Client: What surface does this nanobody cover on the Peptidase M23 domain-containing protein from Ancylostoma ceylanicum?

Target: MLLLTNALFALVTTAHGLGCMVKVCSGNEKNDLRRCPDVDGSCGNYHSERSNGEIVDGVDIRCPANAPVYAPIEGEMYFWRPFGGANDKACADHGARIEGSGQWQGYAVHISSVKLDFYGGKVTAGEEIGKAVDRNCFEEGAQKDVEPHIEMKLYKEGKLIDPTYHLQNCMCTGQICESNSKNKLLGEPFKSDK

Starting nanobody: QVQLQESGGGSVQAGGSLRLSCVASGSLSSIGTVDWYRQAPGKQRELVAGINSDDNTVYGDFVKGRFTISRDNAKNTVYLQMDSLKPEDTAVYYCAAIPESEWETGPPYWGHGTQVTVSS

In silico complex, binder last:
């Protein structure tokens, strides 16, 4: 967004630049996370604590049930069960794993709570892969009323990393910030991984 | 390394039955989840059935009670019993396995597929 007069067009084309994920859920252009704090006191950001004390290994992206879900990166997609086939969670035990290609070589994404339209094959970033399911369908108490969302984990070389930079901060991945300034004030513009 | 081998495919008339087998070789003593998929020419891959290490099962909507997945851990084998077959079930059927341990971040192991042809 650090732009000359034509930056709005450039931002549309560069919103999918190096290190940037596209929108993942229809109606959520900025990949906003679910509300924080939520009705159960929890948040959906990376390494936040759930109401049961568990630390989150990914992020919870706002996404109503039945909303279209899009591939955040290009790669090879596989069906994946976020709950390993547990009977009591069957209503939400649908997801995808995408092994990244191109700029995403060495990365993998897990997306929980999406009923796939197809169960594998090559995907391009932004391709519709399915519809969100009700992630809370098996929850009880306050957790049932947590804002509808899908869950995402990001791996680089098999190691879990924080996806937030790639989801929300891609304007300063260097593509825009470097093109508009020779000042390395943004000398660490790529905090997408370590 | 894990290898999977499907067998039991073939030709059958509509209304008939086939039993597919997926045999794992190598170190699949801790087989986690095994799925059966199918793919016909020009179509996208569909989930037929899946079974996890606790014998919990899932079926594709099109199955409508006609197929049954099961596993025999002593034989490292997962079976797909297919009854009341229809011409629409004609496809190559693949098994795929994801061991539960450190394989959660890698791609599944795939078999080579077995052809099922259902004539009307």
């Amino acid at each position: 967004m650090l732009l000359l007069t034509n930056a709005l067009f450039a931002l549309v084309t560069t919103a999918h630049g190096l290190g940037c994920m596209v929108k993942v859920c229809s109606g959520n252009e900025k990949n906003d996370l679910r509300r924080c704090p939520d009705v159960d006191g929890s948040c959906g950001n990376y390494h936040s604590e759930r109401s049961n004390g568990e630390i989150v290994d990914g992020v919870d992206i706002r996404c109503p049930a039945n909303a279209p879900v899009y591939a955040p990166i290009e790669g090879e997609m596989y069906f994946w069960r976020p709950f390993g086939g547990a009977n009591d969670k069957a209503c939400a035990d649908h997801g995808a794993r995408i092994e990244g290609s191109g700029q995403w070589q060495g990365y993998a994404v897990h997306i929980s709570s999406v009923k796939l339209d197809f169960y594998g094959g090559k995907v391009t970033a932004g391709e519709e892969i399915g519809k969100a399911v009700d992630r809370n369908c098996f929850e009880e108490g306050a957790q049932k009323d947590v804002e509808p969302h899908i869950e995402m984990k990001l791996y680089k070389e098999g190691k879990l990393i924080d996806p937030t930079y790639h989801l929300q901060n891609c304007m300063c991945t260097g593509q825009i910030c470097e093109s508009n300034s020779k000042n390395k004030l943004l000398g660490e513009p790529f905090k997408s991984d370590k | 390394q894990v290898q999977l081998q499907e067998s039991g495919g073939g030709s059958v008339q509509a209304g008939g039955s086939l039993r597919l087998s997926c045999v794992a070789s190598g170190s699949l003593s801790s087989i986690g989840t095994v799925d059966w998929y199918r793919q016909a020419p020009g179509k996208q891959r569909e989930l037929v059935a899946g079974i996890n290490s606790d014998d919990n099962t899932v079926y594709g909507d099109f199955v409508k009670g006609r197929f049954t997945i099961s596993r025999d851990n002593a034989k490292n084998t997962v079976y797909l019993q297919m009854d009341s077959l229809k011409p629409e079930d004609t496809a190559v059927y693949y098994c795929a396995a994801i061991p539960e341990s450190e394989w959660e971040t890698g791609p599944p192991y795939w078999g080579h597929g077995t052809q099922v042809t259902v004539s009307s």

Consultant: It covers a patch of strands and loops mixing aromatic residues, charged side chains and glycines. The binder's framework meets target Y78, F79, F118 and Y119, while its CDR loops reach R81, G84, G85, N87, R97 and H110. Numbering is sequential along each chain. All structures and outcomes here are computed predictions about the interface, not measurements.

Client: Call the running best the template, beginning with that nanobody. What do the binder mutations D35I and P108N do?

Consultant: The modelled interaction gets much weaker, with no reliable pose. In the template, CDR1's D35 forms a salt bridge with target R81, and CDR3's P108 rests on target Y78. Isoleucine cannot pair with a charge, but either mutation could be responsible.

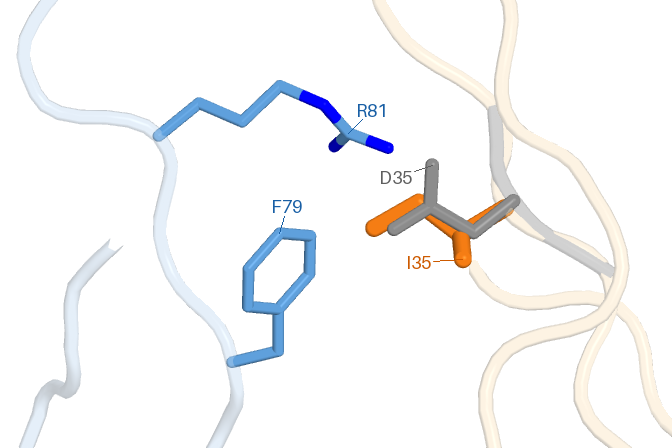
D35I overlaid on the template's pose near F79 and R81, with the old side chain gray, the new orange and target residues blue. Throughout, dashed lines are the polar contacts of just the one model drawn; the discussion ignores those that don't recur across predictions.

Client: And D35W with N52Y?

Consultant: Predicted binding weakens sharply, and the binder's placement is uncertain. Tryptophan removes the charge facing R81, while tyrosine replaces a CDR2 asparagine that hydrogen-bonds to the backbone of target G84 and G85.

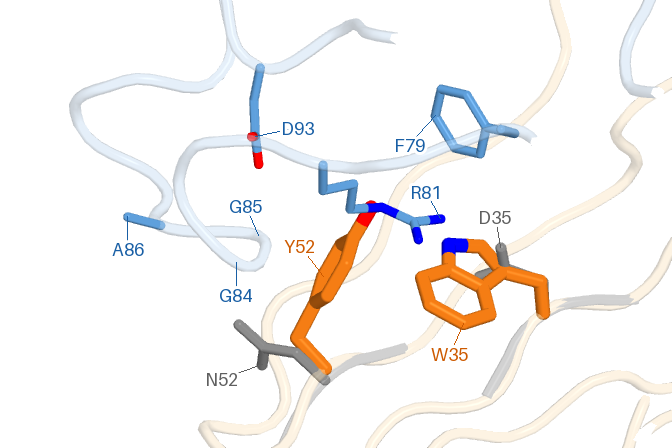
N52Y and D35W overlaid on the template's pose near R81, G84 and G85.

Client: What about T33I and W103L?

Consultant: The modelled interaction gets stronger, so this becomes the template. T33 only grazes target R81, whereas the larger, nonpolar I33 nestles against R81 and G84. In CDR3, W103 has no consistent contact, while L103 makes a backbone hydrogen bond to target W80. Either could supply the gain.

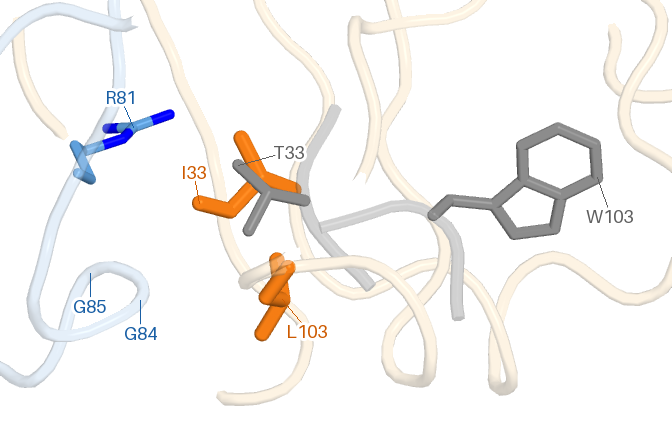
T33I and W103L, with target R81, G84 and G85.

Client: Suppose CDR2 takes N52F and N56Y.

Consultant: The result is a much weaker modelled interaction and no dependable pose. Both asparagines hydrogen-bond to the backbone of the target's glycine loop, and N56 also touches N87. Two bulky rings may fit poorly in their place.

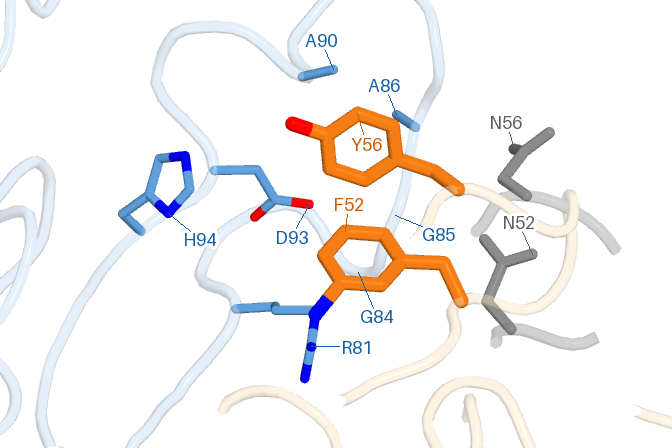
N52F and N56Y, with target R81, G84 and G85.

Client: How does I33Y with D35Y fare?

Consultant: Far weaker in the prediction, which settles on no clear arrangement. I33's fit against R81 and G84 and D35's salt bridge both give way to large rings, which may crowd the arginine.

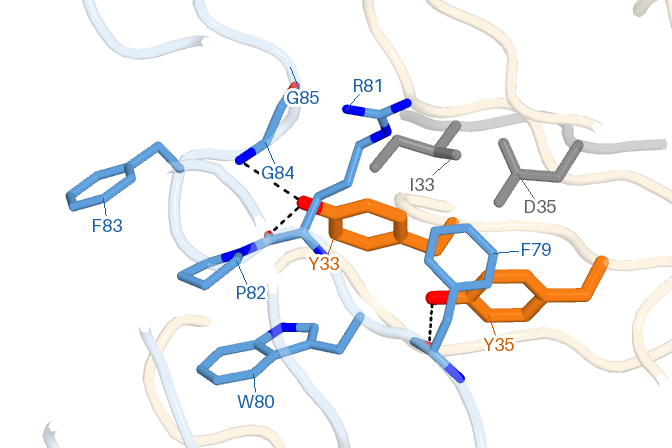
I33Y and D35Y, with target F79, R81 and G84.

Client: What happens with D55G and P107R?

Consultant: Predicted binding strengthens, and both mutations enter the template. Binder P107 sits against target Y78; R107 instead lies along target E99 and forms a salt bridge with it, though binder W110 loses touch with Y78. The new charge pair is the likely reason, but CDR2's position 55, with no lasting contact either way, could act indirectly.

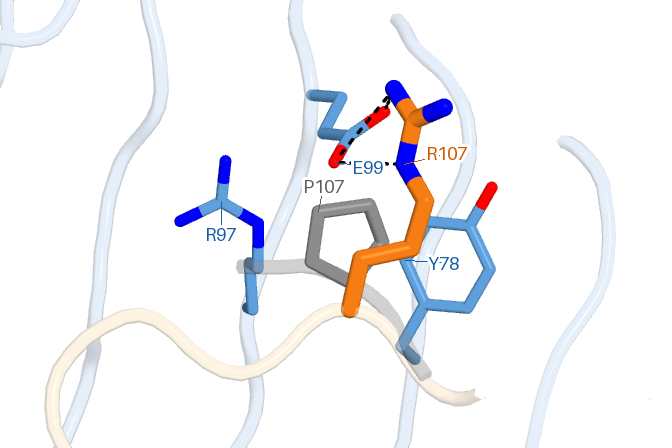
P107R, with target Y78, R97 and E99.

Client: And R107I with P108K?

Consultant: The modelled interaction becomes much weaker. I107 gives up the E99 salt bridge and merely brushes target R97. K108 trades proline's contact with Y78 for a hydrogen bond to the target F79 backbone, which apparently cannot compensate. Binder R45 also stops resting on Y119.

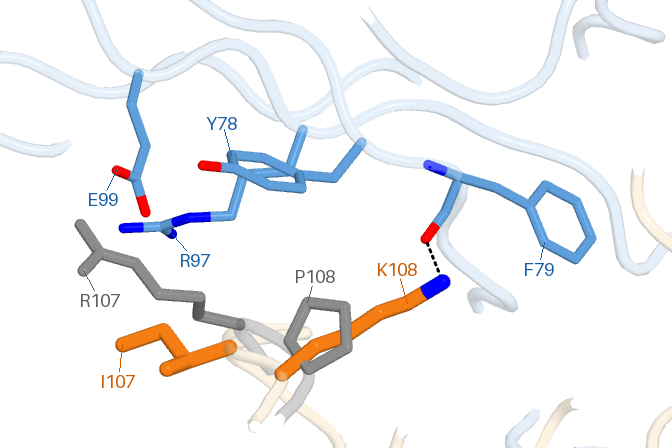
R107I and P108K, with target Y78, F79, R97 and E99.

Client: What does a trial of I33Y and G50P give?

Consultant: A large drop in predicted binding, without a trustworthy pose. Tyrosine again replaces the isoleucine against R81. CDR2's G50 hardly reaches R81, but proline there could strain the binder's backbone.

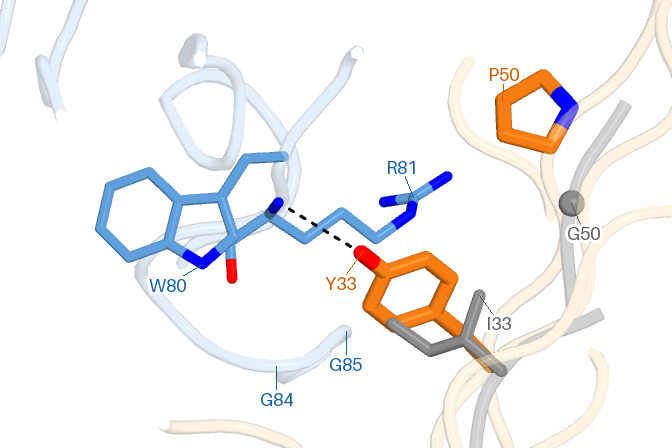
I33Y and G50P, with target W80, R81, G84 and G85.

Client: How about I33R and P108L?

Consultant: The modelled interaction is far weaker, and the pose is unresolved. Arginine would put a positive charge beside target R81, and leucine replaces the rigid proline on Y78. Repulsion and a looser loop are both plausible.

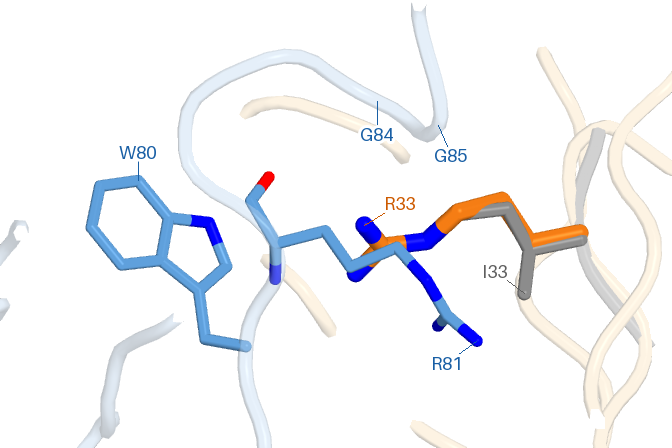
I33R overlaid on the template's pose near R81 and G84.

Client: What if L103W comes with T105S?

Consultant: Predicted binding gets weaker. L103 only skims W80 in this template, while W103 lies against target W80, P82 and G84. S105 keeps threonine's backbone hydrogen bond to R97. However, binder R45 loses its backbone hydrogen bond with Y119, so extra contact in one place may cost the fit elsewhere.

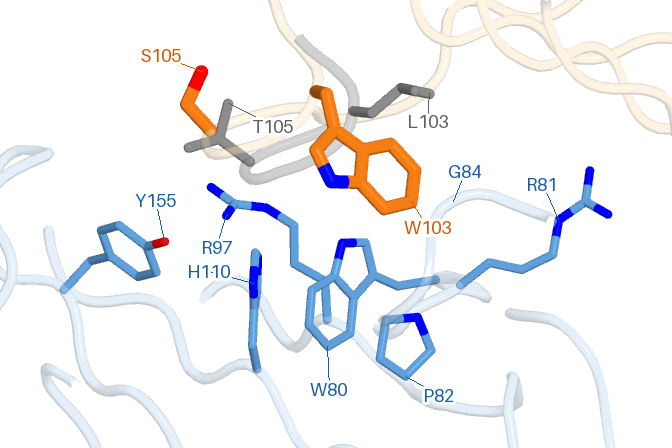
L103W and T105S, with target W80, P82, G84 and R97.

Client: And I33S with E104K?

Consultant: The modelled interaction weakens greatly, leaving no credible pose. Serine offers R81 little nonpolar surface. Binder E104 hydrogen-bonds to target Y155 and, through backbone, to H110; reversing its charge may be unfavorable near target K153.

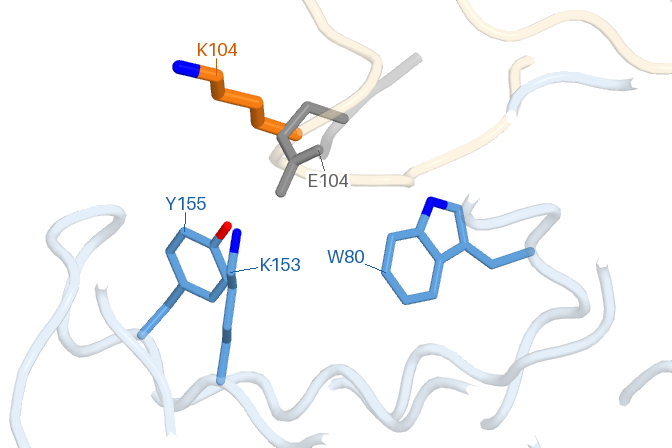
E104K, with target W80, K153 and Y155.

Client: What comes of T105S and R107T?

Consultant: Much weaker predicted binding. S105 touches Y155 in place of threonine's backbone bond to R97, and R45 no longer leans on Y119. T107, short and neutral, scarcely reaches R97 or E99. As with isoleucine there, the missing salt bridge is a likely cause.

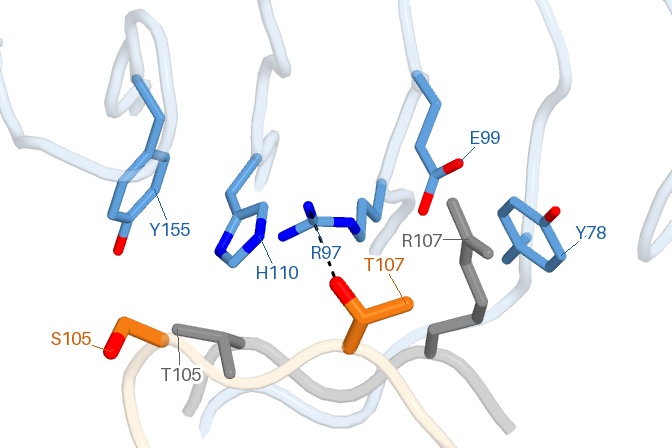
T105S and R107T, with target R97, E99 and Y155.

Client: How does N52Y with V58I compare?

Consultant: The modelled interaction strengthens, making this the template. Y52 exchanges asparagine's bonds to the glycine loop for a hydrogen bond to R81, and lies against R81 and G85. CDR2's position 58 stays marginal. The gain comes although I33 leaves G84 and N56 leaves G85 and N87. This suggests D35W was the trouble in the earlier N52Y trial, though the templates differ.

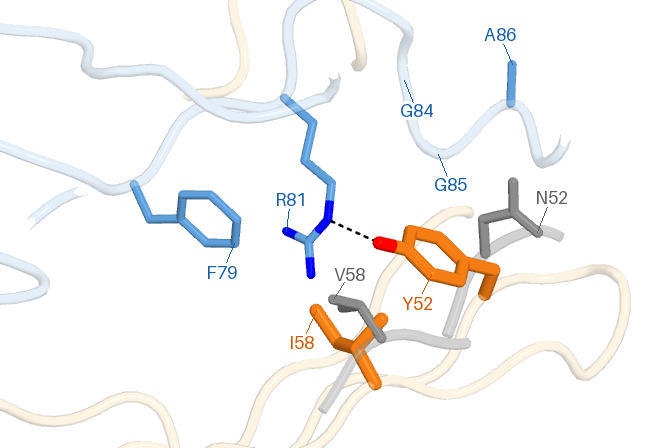
N52Y and V58I, with target F79, R81, G84 and G85.

Client: And D35Y with I58W?

Consultant: Predicted binding is far weaker, and the pose shifts. Y35 abandons the R81 salt bridge to meet Y78 and hydrogen-bond to the F79 and Y119 backbones, while W58 reaches Y119. Binder I33, Y37 and Q44 lose contacts with R81, Y119 and F118, respectively, and R107 ends up near the like-charged R97. D35 probably helps hold the binder in register.

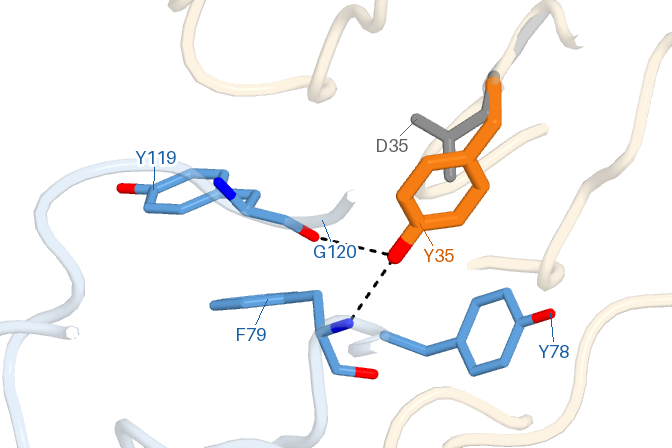
D35Y, with the old binder overlaid on the new pose near Y78, F79 and Y119.

Client: What about T105A and G106K?

Consultant: The modelled interaction gets much weaker, with no convincing placement. T105 makes backbone hydrogen bonds to R97 and H110, and G106 lightly touches F79 and W80. Alanine may alter the loop's shape, or lysine may not fit where glycine does.

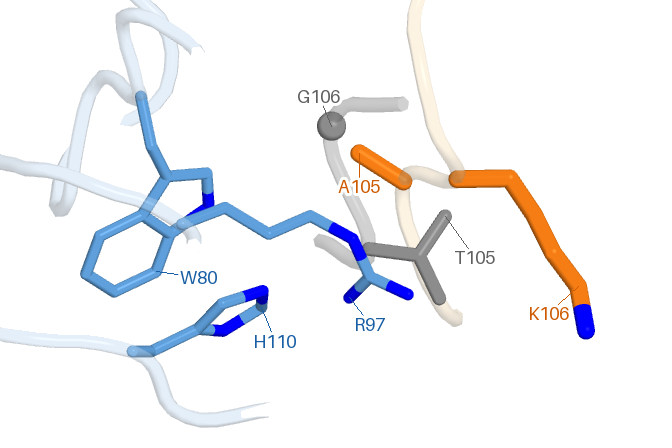
T105A and G106K overlaid on the template's pose near W80, R97 and H110.

Client: And Y52N together with T105S?

Consultant: Predicted binding weakens. N52 regains its bonds to G84 and G85, and I33 and N56 recover their loop contacts, but tyrosine's hold on R81 is gone. S105 keeps the same backbone bonds. Engaging R81 seems worth more than engaging the loop, although T105S may contribute.

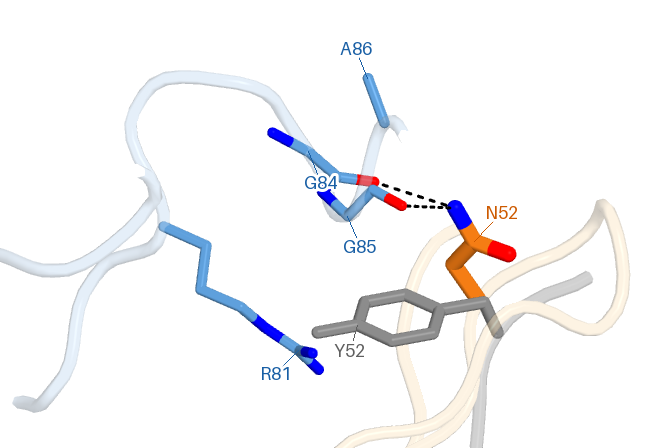
Y52N, with target R81, G84 and G85.

Client: What do I33G and Y52M do?

Consultant: They leave the modelled interaction much weaker and the pose in doubt. Glycine has no side chain to set against R81, and methionine lacks tyrosine's ring and hydroxyl, so the arginine probably loses support at both positions.

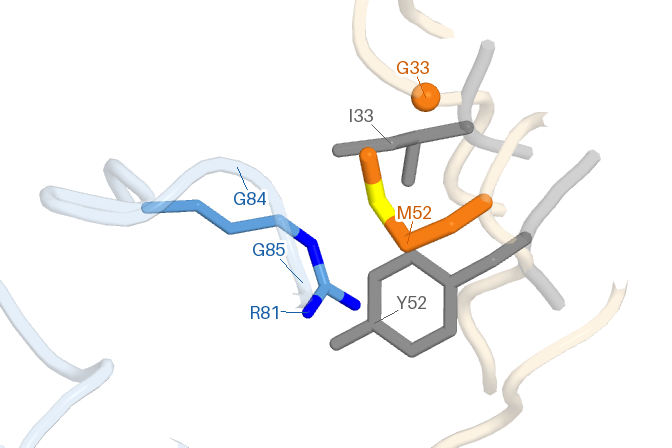
Y52M and I33G, with target R81, G84 and G85.

Client: Which design is best overall?

Consultant: The template carrying T33I, N52Y, D55G, V58I, W103L and P107R. Its modelled interaction is much stronger than the starting design's, and its interface is confidently predicted.

Final nanobody: QVQLQESGGGSVQAGGSLRLSCVASGSLSSIGIVDWYRQAPGKQRELVAGIYSDGNTIYGDFVKGRFTISRDNAKNTVYLQMDSLKPEDTAVYYCAAIPESELETGRPYWGHGTQVTVSS

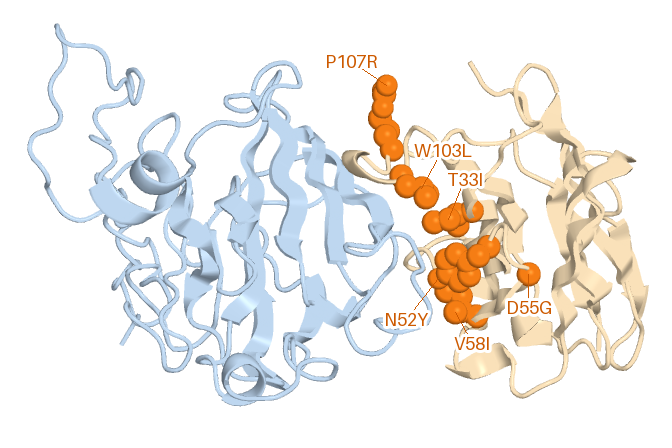
The final complex, with the target pale blue, the binder pale orange and the changed side chains as orange spheres.

Client: So what does this target want from a binder?

Consultant: The predictions favor surrounding target R81 with an acid at binder position 35, a medium-sized nonpolar side chain at 33 and tyrosine at 52. They favor arginine at 107 opposite target E99, proline at 108 on Y78, and a CDR3 shaped so that E104 and T105 make backbone hydrogen bonds to W80, R97 and H110. Framework Y37, Q44, R45 and L47, never varied, cover target F79, F118, Y119 and G120.

They disfavor losing either salt bridge, putting very small, aromatic or positive residues at 33, and adding lysine at 104, 106 or 108. Extra contacts seem a poor trade when they disturb the framework's hold on Y119. Because every trial pairs mutations, each single-position preference remains an inference.